The target is a bacterial methylated-DNA-[protein]-cysteine S-methyltransferase DNA binding domain-containing protein.

Target sequence: MIGPNFYERVYDFVRQVPRGQVVTYGQVAACLGAPRSSRAVGYALRALTADNDVPWHRVVNHRGQISPRYPAESPMLQRLLLEDEGVRFDTQSRIDLSVYRWHPEEAGM

Starting nanobody, numbered sequentially along the chain: QVQLQESGGGLVQAGGSLRLSCAASGSISGIKAIGWYRQAPGKEREFVAAINSLGSTQYRDSVKGRFTISRDNAKNTVYLQMNSLKPEDTAVYYCAAVLLLGGIFLFYWGQGTQVTVSS

A model of the two together, with the target as the first chain:
Amino acid sequence: MIGPNFYERVYDFVRQVPRGQVVTYGQVAACLGAPRSSRAVGYALRALTADNDVPWHRVVNHRGQISPRYPAESPMLQRLLLEDEGVRFDTQSRIDLSVYRWHPEEAGM
Amino acid sequence: QVQLQESGGGLVQAGGSLRLSCAASGSISGIKAIGWYRQAPGKEREFVAAINSLGSTQYRDSVKGRFTISRDNAKNTVYLQMNSLKPEDTAVYYCAAVLLLGGIFLFYWGQGTQVTVSS
């Protein structure tokens, strides 16, 4: 189900996630027509260089947790960047997706 | 256009303390987080501690309870108080700042300061 330019489609989708909101890896995959490819979304984000215009920090796992470390960054930095945008973590280091999940109006093309 | 100047490294015996400083200057208004990474010989650079613009902090698990990061906003300086130092803390410590300017992530790095903990 992964087509050509999948990485760029991930980046284009994630660029749209607003400050203070998050999406899940599975949500990105599903919106791009590849609902079983959430791991490939993670690989696409890990391929980003340090200087980039993609808000990779706004992508979390399905439990609202910060997931595997990206190439240039740590889970601790991702949490700080999200907290700087007003996203709150509970005592189990989880984000309440009912509050913070972004619901895009259209499927990615 | 951000300059980071570290100071405070050195040689210390195990159990001792050091305080690192990182003074930030230049176009600093966009800094979202600032803190410390370290790199020991033959290892990858690793996150140590950072503080964001709202004062929230994060620490690597292996340093929690021993290291404290703080900020002096008047001096645009971040401090890392390192207590109960262990030989395993030996590394070059780098100050780092993350900015998000115009939607672009920018990382700025200091030159590094050596911390050596002798047994």
């Amino acid at each position: 189900m992964i087509g050509p330019n999948f990485y760029e489609r991930v980046y284009d989708f994630v660029r749209q996630v607003p400050r203070g909101q998050v999406v899940t890896y599975g949500q990105v995959a599903a919106c791009l027509g590849a609902p079983r490819s959430s791991r490939a979304v993670g690989y696409a984000l890990r391929a980003l260089t340090a200087d980039n215009d993609v808000p990779w920090h706004r992508v979390v796992n399905h439990r609202g947790q910060i997931s595997p470390r990206y190439p240039a960054e740590s889970p601790m930095l991702q949490r700080l960047l999200l907290e700087d945008e007003g996203v709150r973590f509970d005592t189990q280091s989880r984000i309440d997706l009912s509050v913070y999940r972004w619901h895009p109006e259209e499927a990615g093309m | 256009q951000v300059q980071l100047q570290e100071s405070g490294g050195g040689l210390v015996q195990a159990g001792g303390s050091l305080r690192l400083s990182c003074a930030a200057s230049g176009s600093i208004s966009g800094i979202k987080a600032i803190g410390w990474y370290r790199q020991a010989p033959g290892k990858e650079r690793e996150f140590v501690a950072a503080i964001n613009s709202l004062g929230s902090t994060q620490y690597r698990d292996s340093v929690k309870g021993r290291f404290t990061i703080s900020r002096d906003n008047a001096k645009n300086t971040v401090y890392l108080q390192m207590n109960s130092l262990k030989p395993e803390d030996t590394a070059v410590y780098y100050c780092a700042a993350v900015l998000l300017l115009g939607g672009i992530f920018l990382f700025y790095w200091g030159q590094g300061t050596q911390v050596t903990v002798s047994s």

All structures and binding outcomes here come from computational prediction, and none was measured.

## Step 1: Lys32Arg

Lys32, in the binder's CDR1, only grazed the target's Leu81 and Asp84. Changing it to arginine gave a predicted gain, and this variant became the template, the design on which further changes were made. Arg32 formed salt bridges with the target's Asp84 and Glu85. Its broad guanidinium group probably reached these acids more easily than lysine had, outweighing the nearby positive charge of target Arg19.

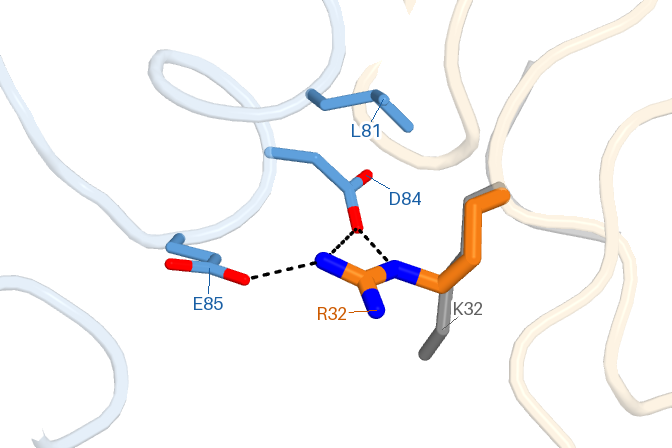
Lys32Arg beside target Leu81, Asp84 and Glu85, with the old side chain gray, the new one orange and target residues blue. Only one of the repeated predictions is pictured each time, with dashes for its possible hydrogen bonds; the text counts only contacts that most of the models share.

## Step 2: Gln58Asp

Gln58 in CDR2 lay against Met76, Arg79 and Leu80 on a target helix. With aspartate there, the design was expected to be a far weaker binder, and the template was kept. No reliable pose emerged, so the explanation is tentative, but a short, charged side chain may be costly to bury beside methionine and leucine, even with an arginine close by.

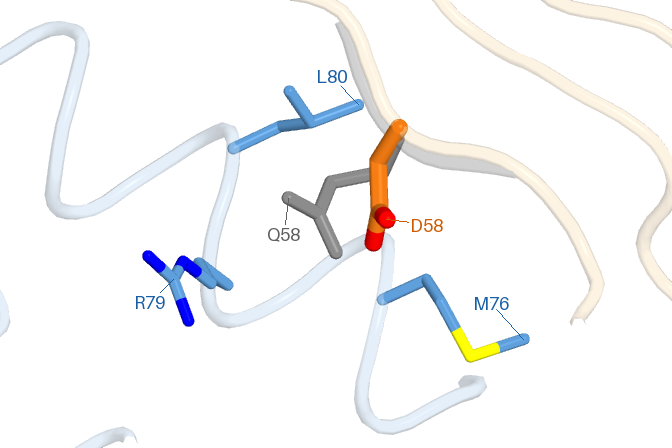
Gln58Asp laid onto the earlier pose, near target Met76, Arg79 and Leu80.

## Step 3: Ser53His

Ser53 in CDR2 hydrogen-bonded to target Asp84 through both backbone and side chain. Histidine brought a large predicted loss and was dropped. It still touched Asp84 and made one hydrogen bond, but the backbone bond disappeared. Binder Arg32 also lost its salt bridge to Glu85, and binder Asn52 its contact with Asp84. The rigid ring may have unsettled several neighbours around this acidic patch.

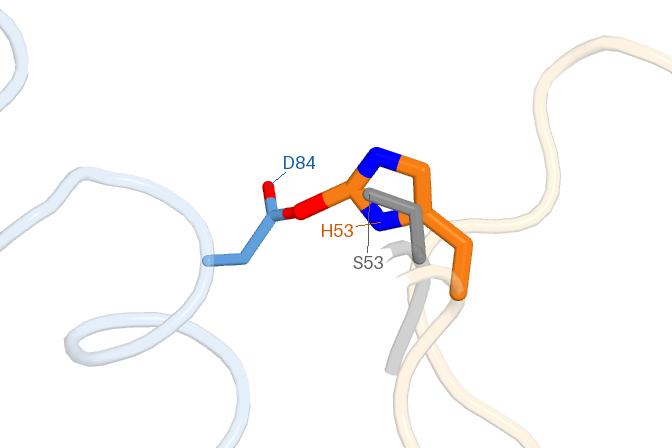
Ser53His next to target Asp84.

## Step 4: Ala33Val

Ala33 in CDR1 made only glancing contact with target Leu77. The valine variant outperformed the template in silico and replaced it. Val33 nestled against the target's Leu80 and Leu81, suggesting that its two extra methyl groups filled unused space on the hydrophobic face of the helix.

The pose also shifted. Framework residues Tyr37 and Phe47 reached target Glu73, and Leu100 in CDR3 reached target Trp56. In exchange, binder Ser56 lost its hydrogen bond to Glu83, while binder Gln58 and Val98 lost contact with Arg79 and Leu77, respectively.

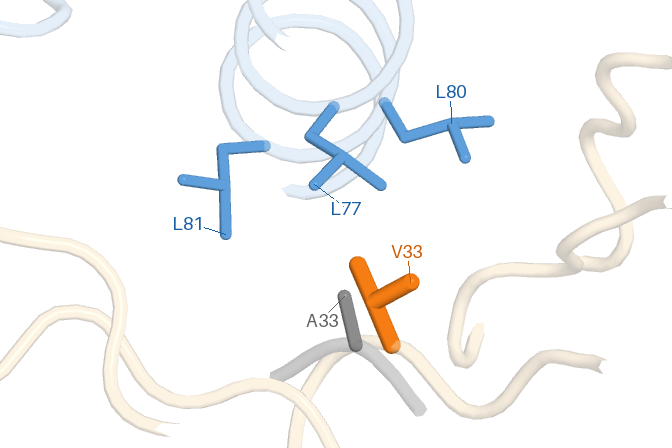
Ala33Val among target Leu77, Leu80 and Leu81.

## Step 5: Ser56Asn

Ser56 in CDR2 now rested against target Glu83. Asparagine was predicted to be tolerated but offered no advantage, so serine stayed. Asn56 touched the same glutamate without adding a hydrogen bond, and the two small polar residues seemed to do the same job.

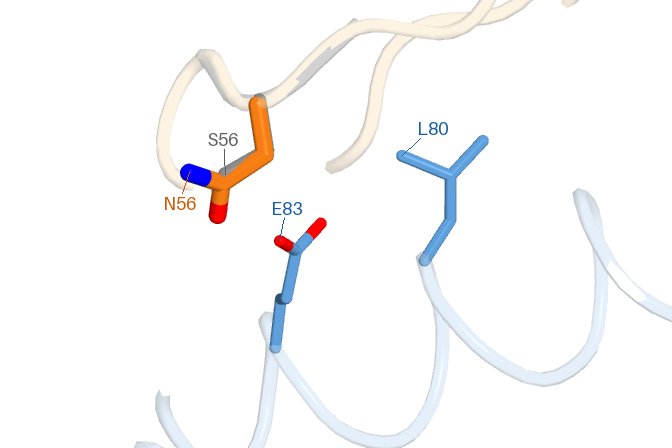
Ser56Asn with target Leu80 and Glu83.

## Step 6: Ile51Val

Ile51 in CDR2 was only just within reach of target Leu80. Shortening it to valine left predicted binding about the same, and the change was not kept. Val51 was similarly remote from Leu80, so the missing methyl group had probably contributed little to the interface.

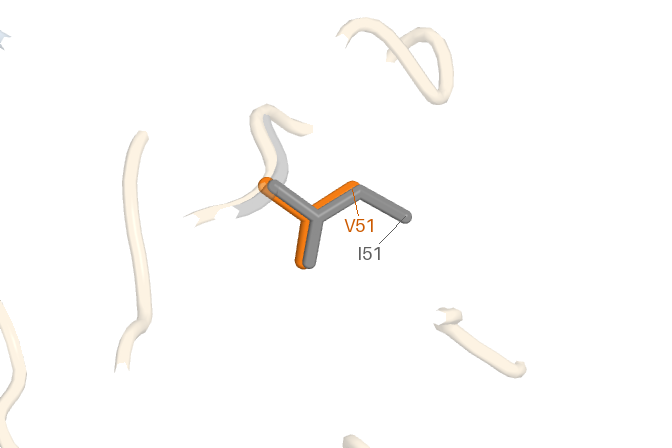
Ile51Val, with no target residue close enough to be drawn.

## Step 7: Ser53Thr

Binder Ser53, with its two hydrogen bonds to target Asp84, was next changed to threonine. The variant ran level with the template in silico and was set aside. Thr53 kept both bonds, as suits another hydroxyl side chain, and added some packing against Asp84. In CDR3, Gly103 gained a backbone hydrogen bond with target Leu48 and Phe105 reached target Gln78, but these extra contacts brought no evident benefit.

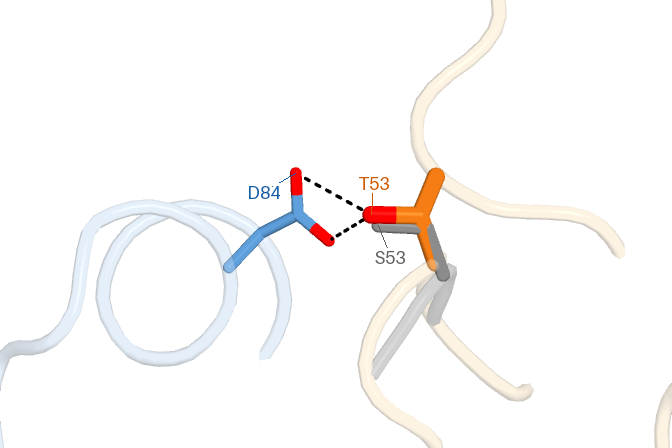
Ser53Thr next to target Asp84.

## Step 8: Phe105His

Phe105 in CDR3 sat among the target's Trp56, Ser74, Leu77 and Leu81. Histidine produced neither a predicted gain nor a loss, and phenylalanine remained.

In a shifted pose, His105 hydrogen-bonded to target His57 and the backbones of target Asn52 and Val54, while leaning on Pro55 and Trp56. The contacts that binder Tyr37, Phe47 and Leu100 had gained in step 4 vanished, those lost by Ser56 and Gln58 returned, and Val33 reached target Leu77. The polar ring apparently traded one arrangement for another of similar worth.

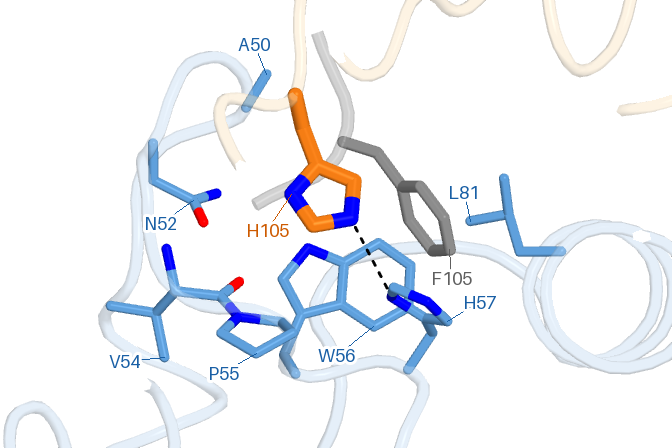
Phe105His with the old binder laid onto the new pose, near target Asn52, Val54, Pro55, Trp56 and His57.

## Step 9: Ser53Lys

Lysine was then tried in place of binder Ser53, which still made both bonds to target Asp84. It was predicted to be tolerated, though it was not adopted. Lys53 made neither bond and hardly touched the aspartate. Those bonds therefore looked dispensable, and the trouble with histidine more likely came from its inflexible ring than from length or a lost bond alone.

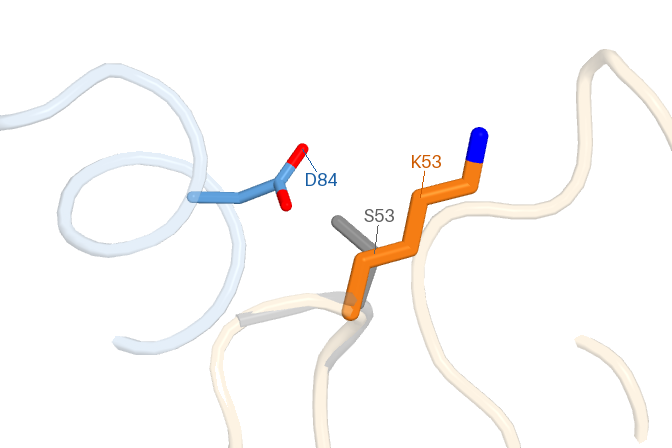
Ser53Lys next to target Asp84.

## Step 10: Gln58Val

In the template, binder Gln58 contacted the target's Met76 and Leu80. The valine variant underperformed in silico and was discarded. Val58 touched the same two residues, so the contacts do not explain the loss. Since aspartate had also fared poorly, this position may prefer the longer reach of glutamine.

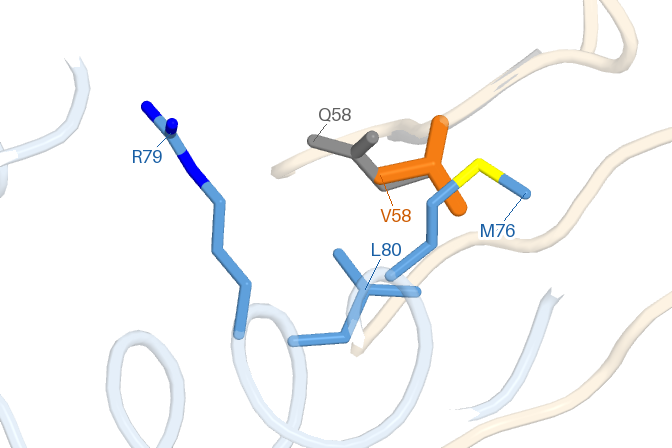
Gln58Val with target Met76, Arg79 and Leu80.

## Step 11: Ile104Gly

Ile104 in CDR3 leaned on Thr49 and Ala50 in a target loop. Replacing it with glycine was predicted to be advantageous, and this became the template. Gly104 itself only brushed target Trp56 and Arg69, but its neighbour Gly103 gained a backbone-to-backbone hydrogen bond with target Leu48, while binder Phe105 lost contact with Leu81. Glycine allows backbone angles that isoleucine disfavors, which may have let CDR3 settle more comfortably against the target.

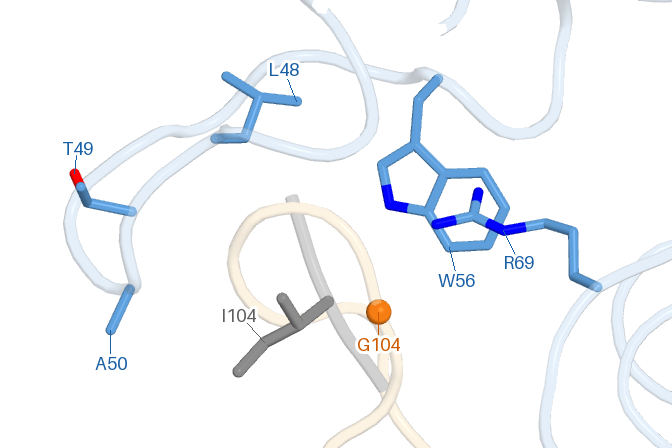
Ile104Gly near target Leu48, Thr49, Ala50, Trp56 and Arg69.

## Step 12: Phe105Leu

Binder Phe105 now touched the target's Trp56, Ser74 and Leu77. Leucine was predicted to be severely damaging and was rejected. Leu105 kept Trp56, reached Leu81 and made a backbone hydrogen bond with target Asn52, but left Ser74 and Leu77. Binder Leu100 also came away from Trp56 and Leu81, and binder Tyr37 lost a hydrogen bond to Glu73. Hydrophobicity alone seemed insufficient, perhaps because a flat ring supports the surrounding packing.

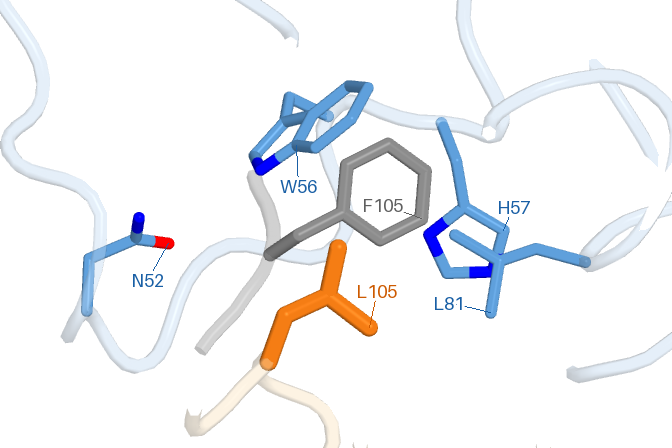
Phe105Leu with the old binder laid onto the new pose, near target Asn52, Trp56, His57 and Leu81.

## Step 13: Gly103Asn

Gly103 in CDR3 used its backbone to hydrogen-bond with target Leu48 and Arg69. The asparagine variant was expected to bind about as well, so glycine stayed. Asn103 preserved both bonds, added one to the backbone of target Arg46, and rested against Arg46 and Leu48. The shared backbone bonds probably mattered more, with the new contacts perhaps only repaying the cost of removing water from the amide.

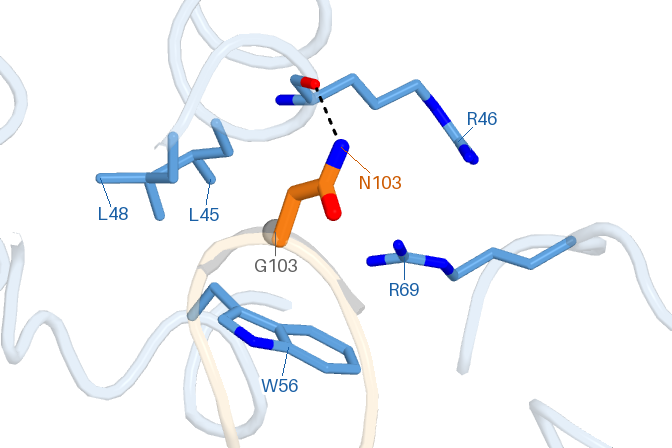
Gly103Asn near target Arg46, Leu48 and Arg69.

## Step 14: Thr57Phe

Thr57 in CDR2 had only marginal contact with target Leu80. Phenylalanine led to a predicted loss and was not carried forward. Phe57 engaged Leu80 just as faintly, leaving no explanation in the contacts, although the large ring might have suited the binder's own structure less well.

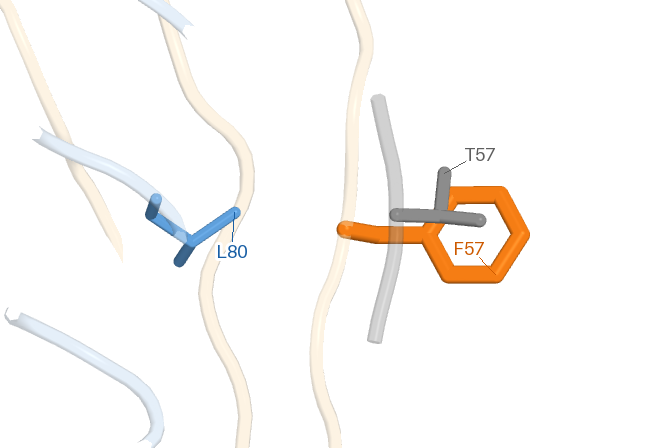
Thr57Phe near target Leu80.

## Step 15: Thr57Ile

The same binder threonine, at the fringe of target Leu80, was changed to isoleucine. This variant matched the template in silico without displacing it. Ile57 again scarcely met Leu80. Isoleucine shares threonine's branching at the beta carbon, which phenylalanine lacks, so shape may count for more here than the hydroxyl.

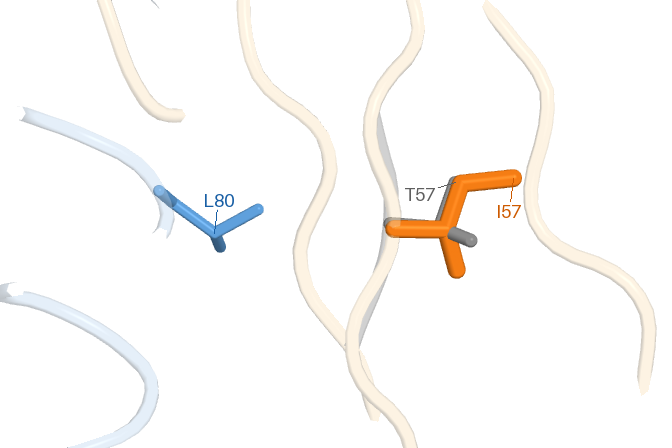
Thr57Ile near target Leu80.

## Step 16: Phe105His with Gly104

Histidine was tried again in place of binder Phe105, which lay against target Trp56, Ser74 and Leu77. This time the design was expected to be a weaker binder, and phenylalanine was retained.

The pose shifted, with His105 contacting target Pro55 and hydrogen-bonding to Trp56, His57 and the backbone of target Asn52. Binder Leu106 and Phe107 picked up contacts around Ala50 and Asp51, but binder Ser56, Leu100 and Leu101 parted from Glu83, Trp56 and Ala50, respectively. Only Ile104Gly separated this variant from that of step 8, so the benefit of glycine may depend on a loop arrangement that phenylalanine supports.

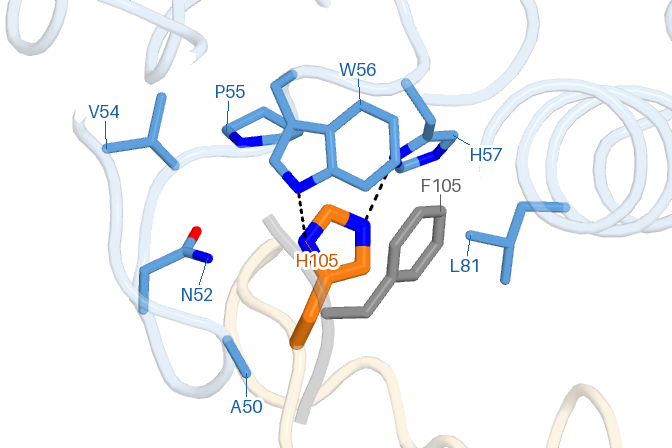
Phe105His with the old binder laid onto the new pose, beside target Ala50, Asn52, Pro55, Trp56 and His57.

## Step 17: Leu100Tyr

Leu100 in CDR3 was tucked against the target's Trp56, His57 and Leu81. Tyrosine underperformed in silico, leaving the template unchanged. Tyr100 kept those partners and added target Val54 and Pro55. Binder Gly102 also gained a backbone bond with target Asn52, and binder Phe105 regained Leu81. These additions do not account for the loss, though fitting a larger, more polar side chain here may have carried a cost.

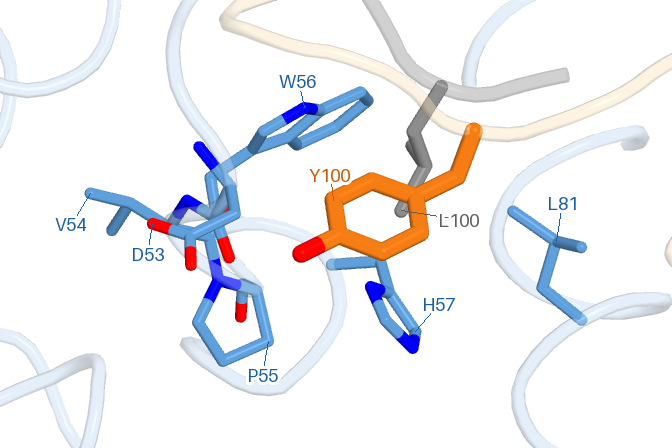
Leu100Tyr among target Val54, Pro55, Trp56, His57 and Leu81.

## What the predictions favor

The best design combined Lys32Arg, Ala33Val and Ile104Gly, and was expected to be a far stronger binder than the starting nanobody, with a confidently modelled interface.

Final sequence: QVQLQESGGGLVQAGGSLRLSCAASGSISGIRVIGWYRQAPGKEREFVAAINSLGSTQYRDSVKGRFTISRDNAKNTVYLQMNSLKPEDTAVYYCAAVLLLGGGFLFYWGQGTQVTVSS

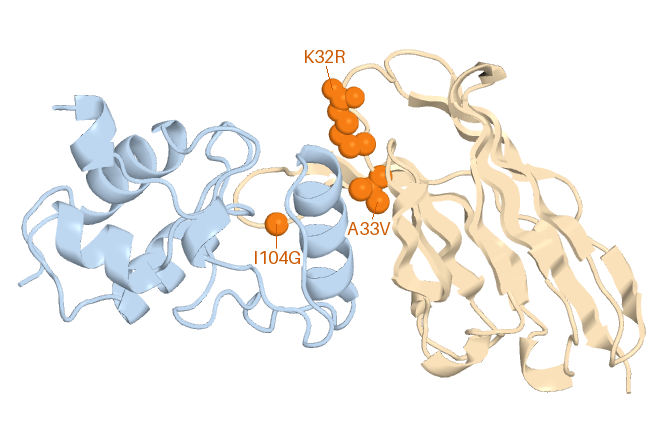
The final complex, with the target pale blue, the binder pale orange and the side chains that differ from the start as orange spheres.

The predictions favored covering the target's helical patch of Met76, Leu77, Leu80 and Leu81, a job shared by binder Val33, Phe47, Gln58, Leu100, Phe105 and Phe107. Among the residues tried, they preferred a small branched hydrophobe at position 33, a long neutral side chain at 58, leucine at 100 and a nonpolar aromatic ring at 105.

The acids flanking that patch had polar partners. Target Glu73 hydrogen-bonded with binder Tyr37, and target Asp84 formed a salt bridge with binder position 32, where arginine was favored over lysine. Nearby position 53 accepted serine, threonine or lysine. Against the target's loops, the predictions favored glycine at 104, with the backbone of binder Gly102 and Gly103 bonding to Trp56, Leu48 and Arg69.

The binder changes to avoid most, by these predictions, were histidine at 53, aspartate at 58 and leucine at 105, followed by phenylalanine at 57, valine at 58, tyrosine at 100 and, once Gly104 was present, histidine at 105.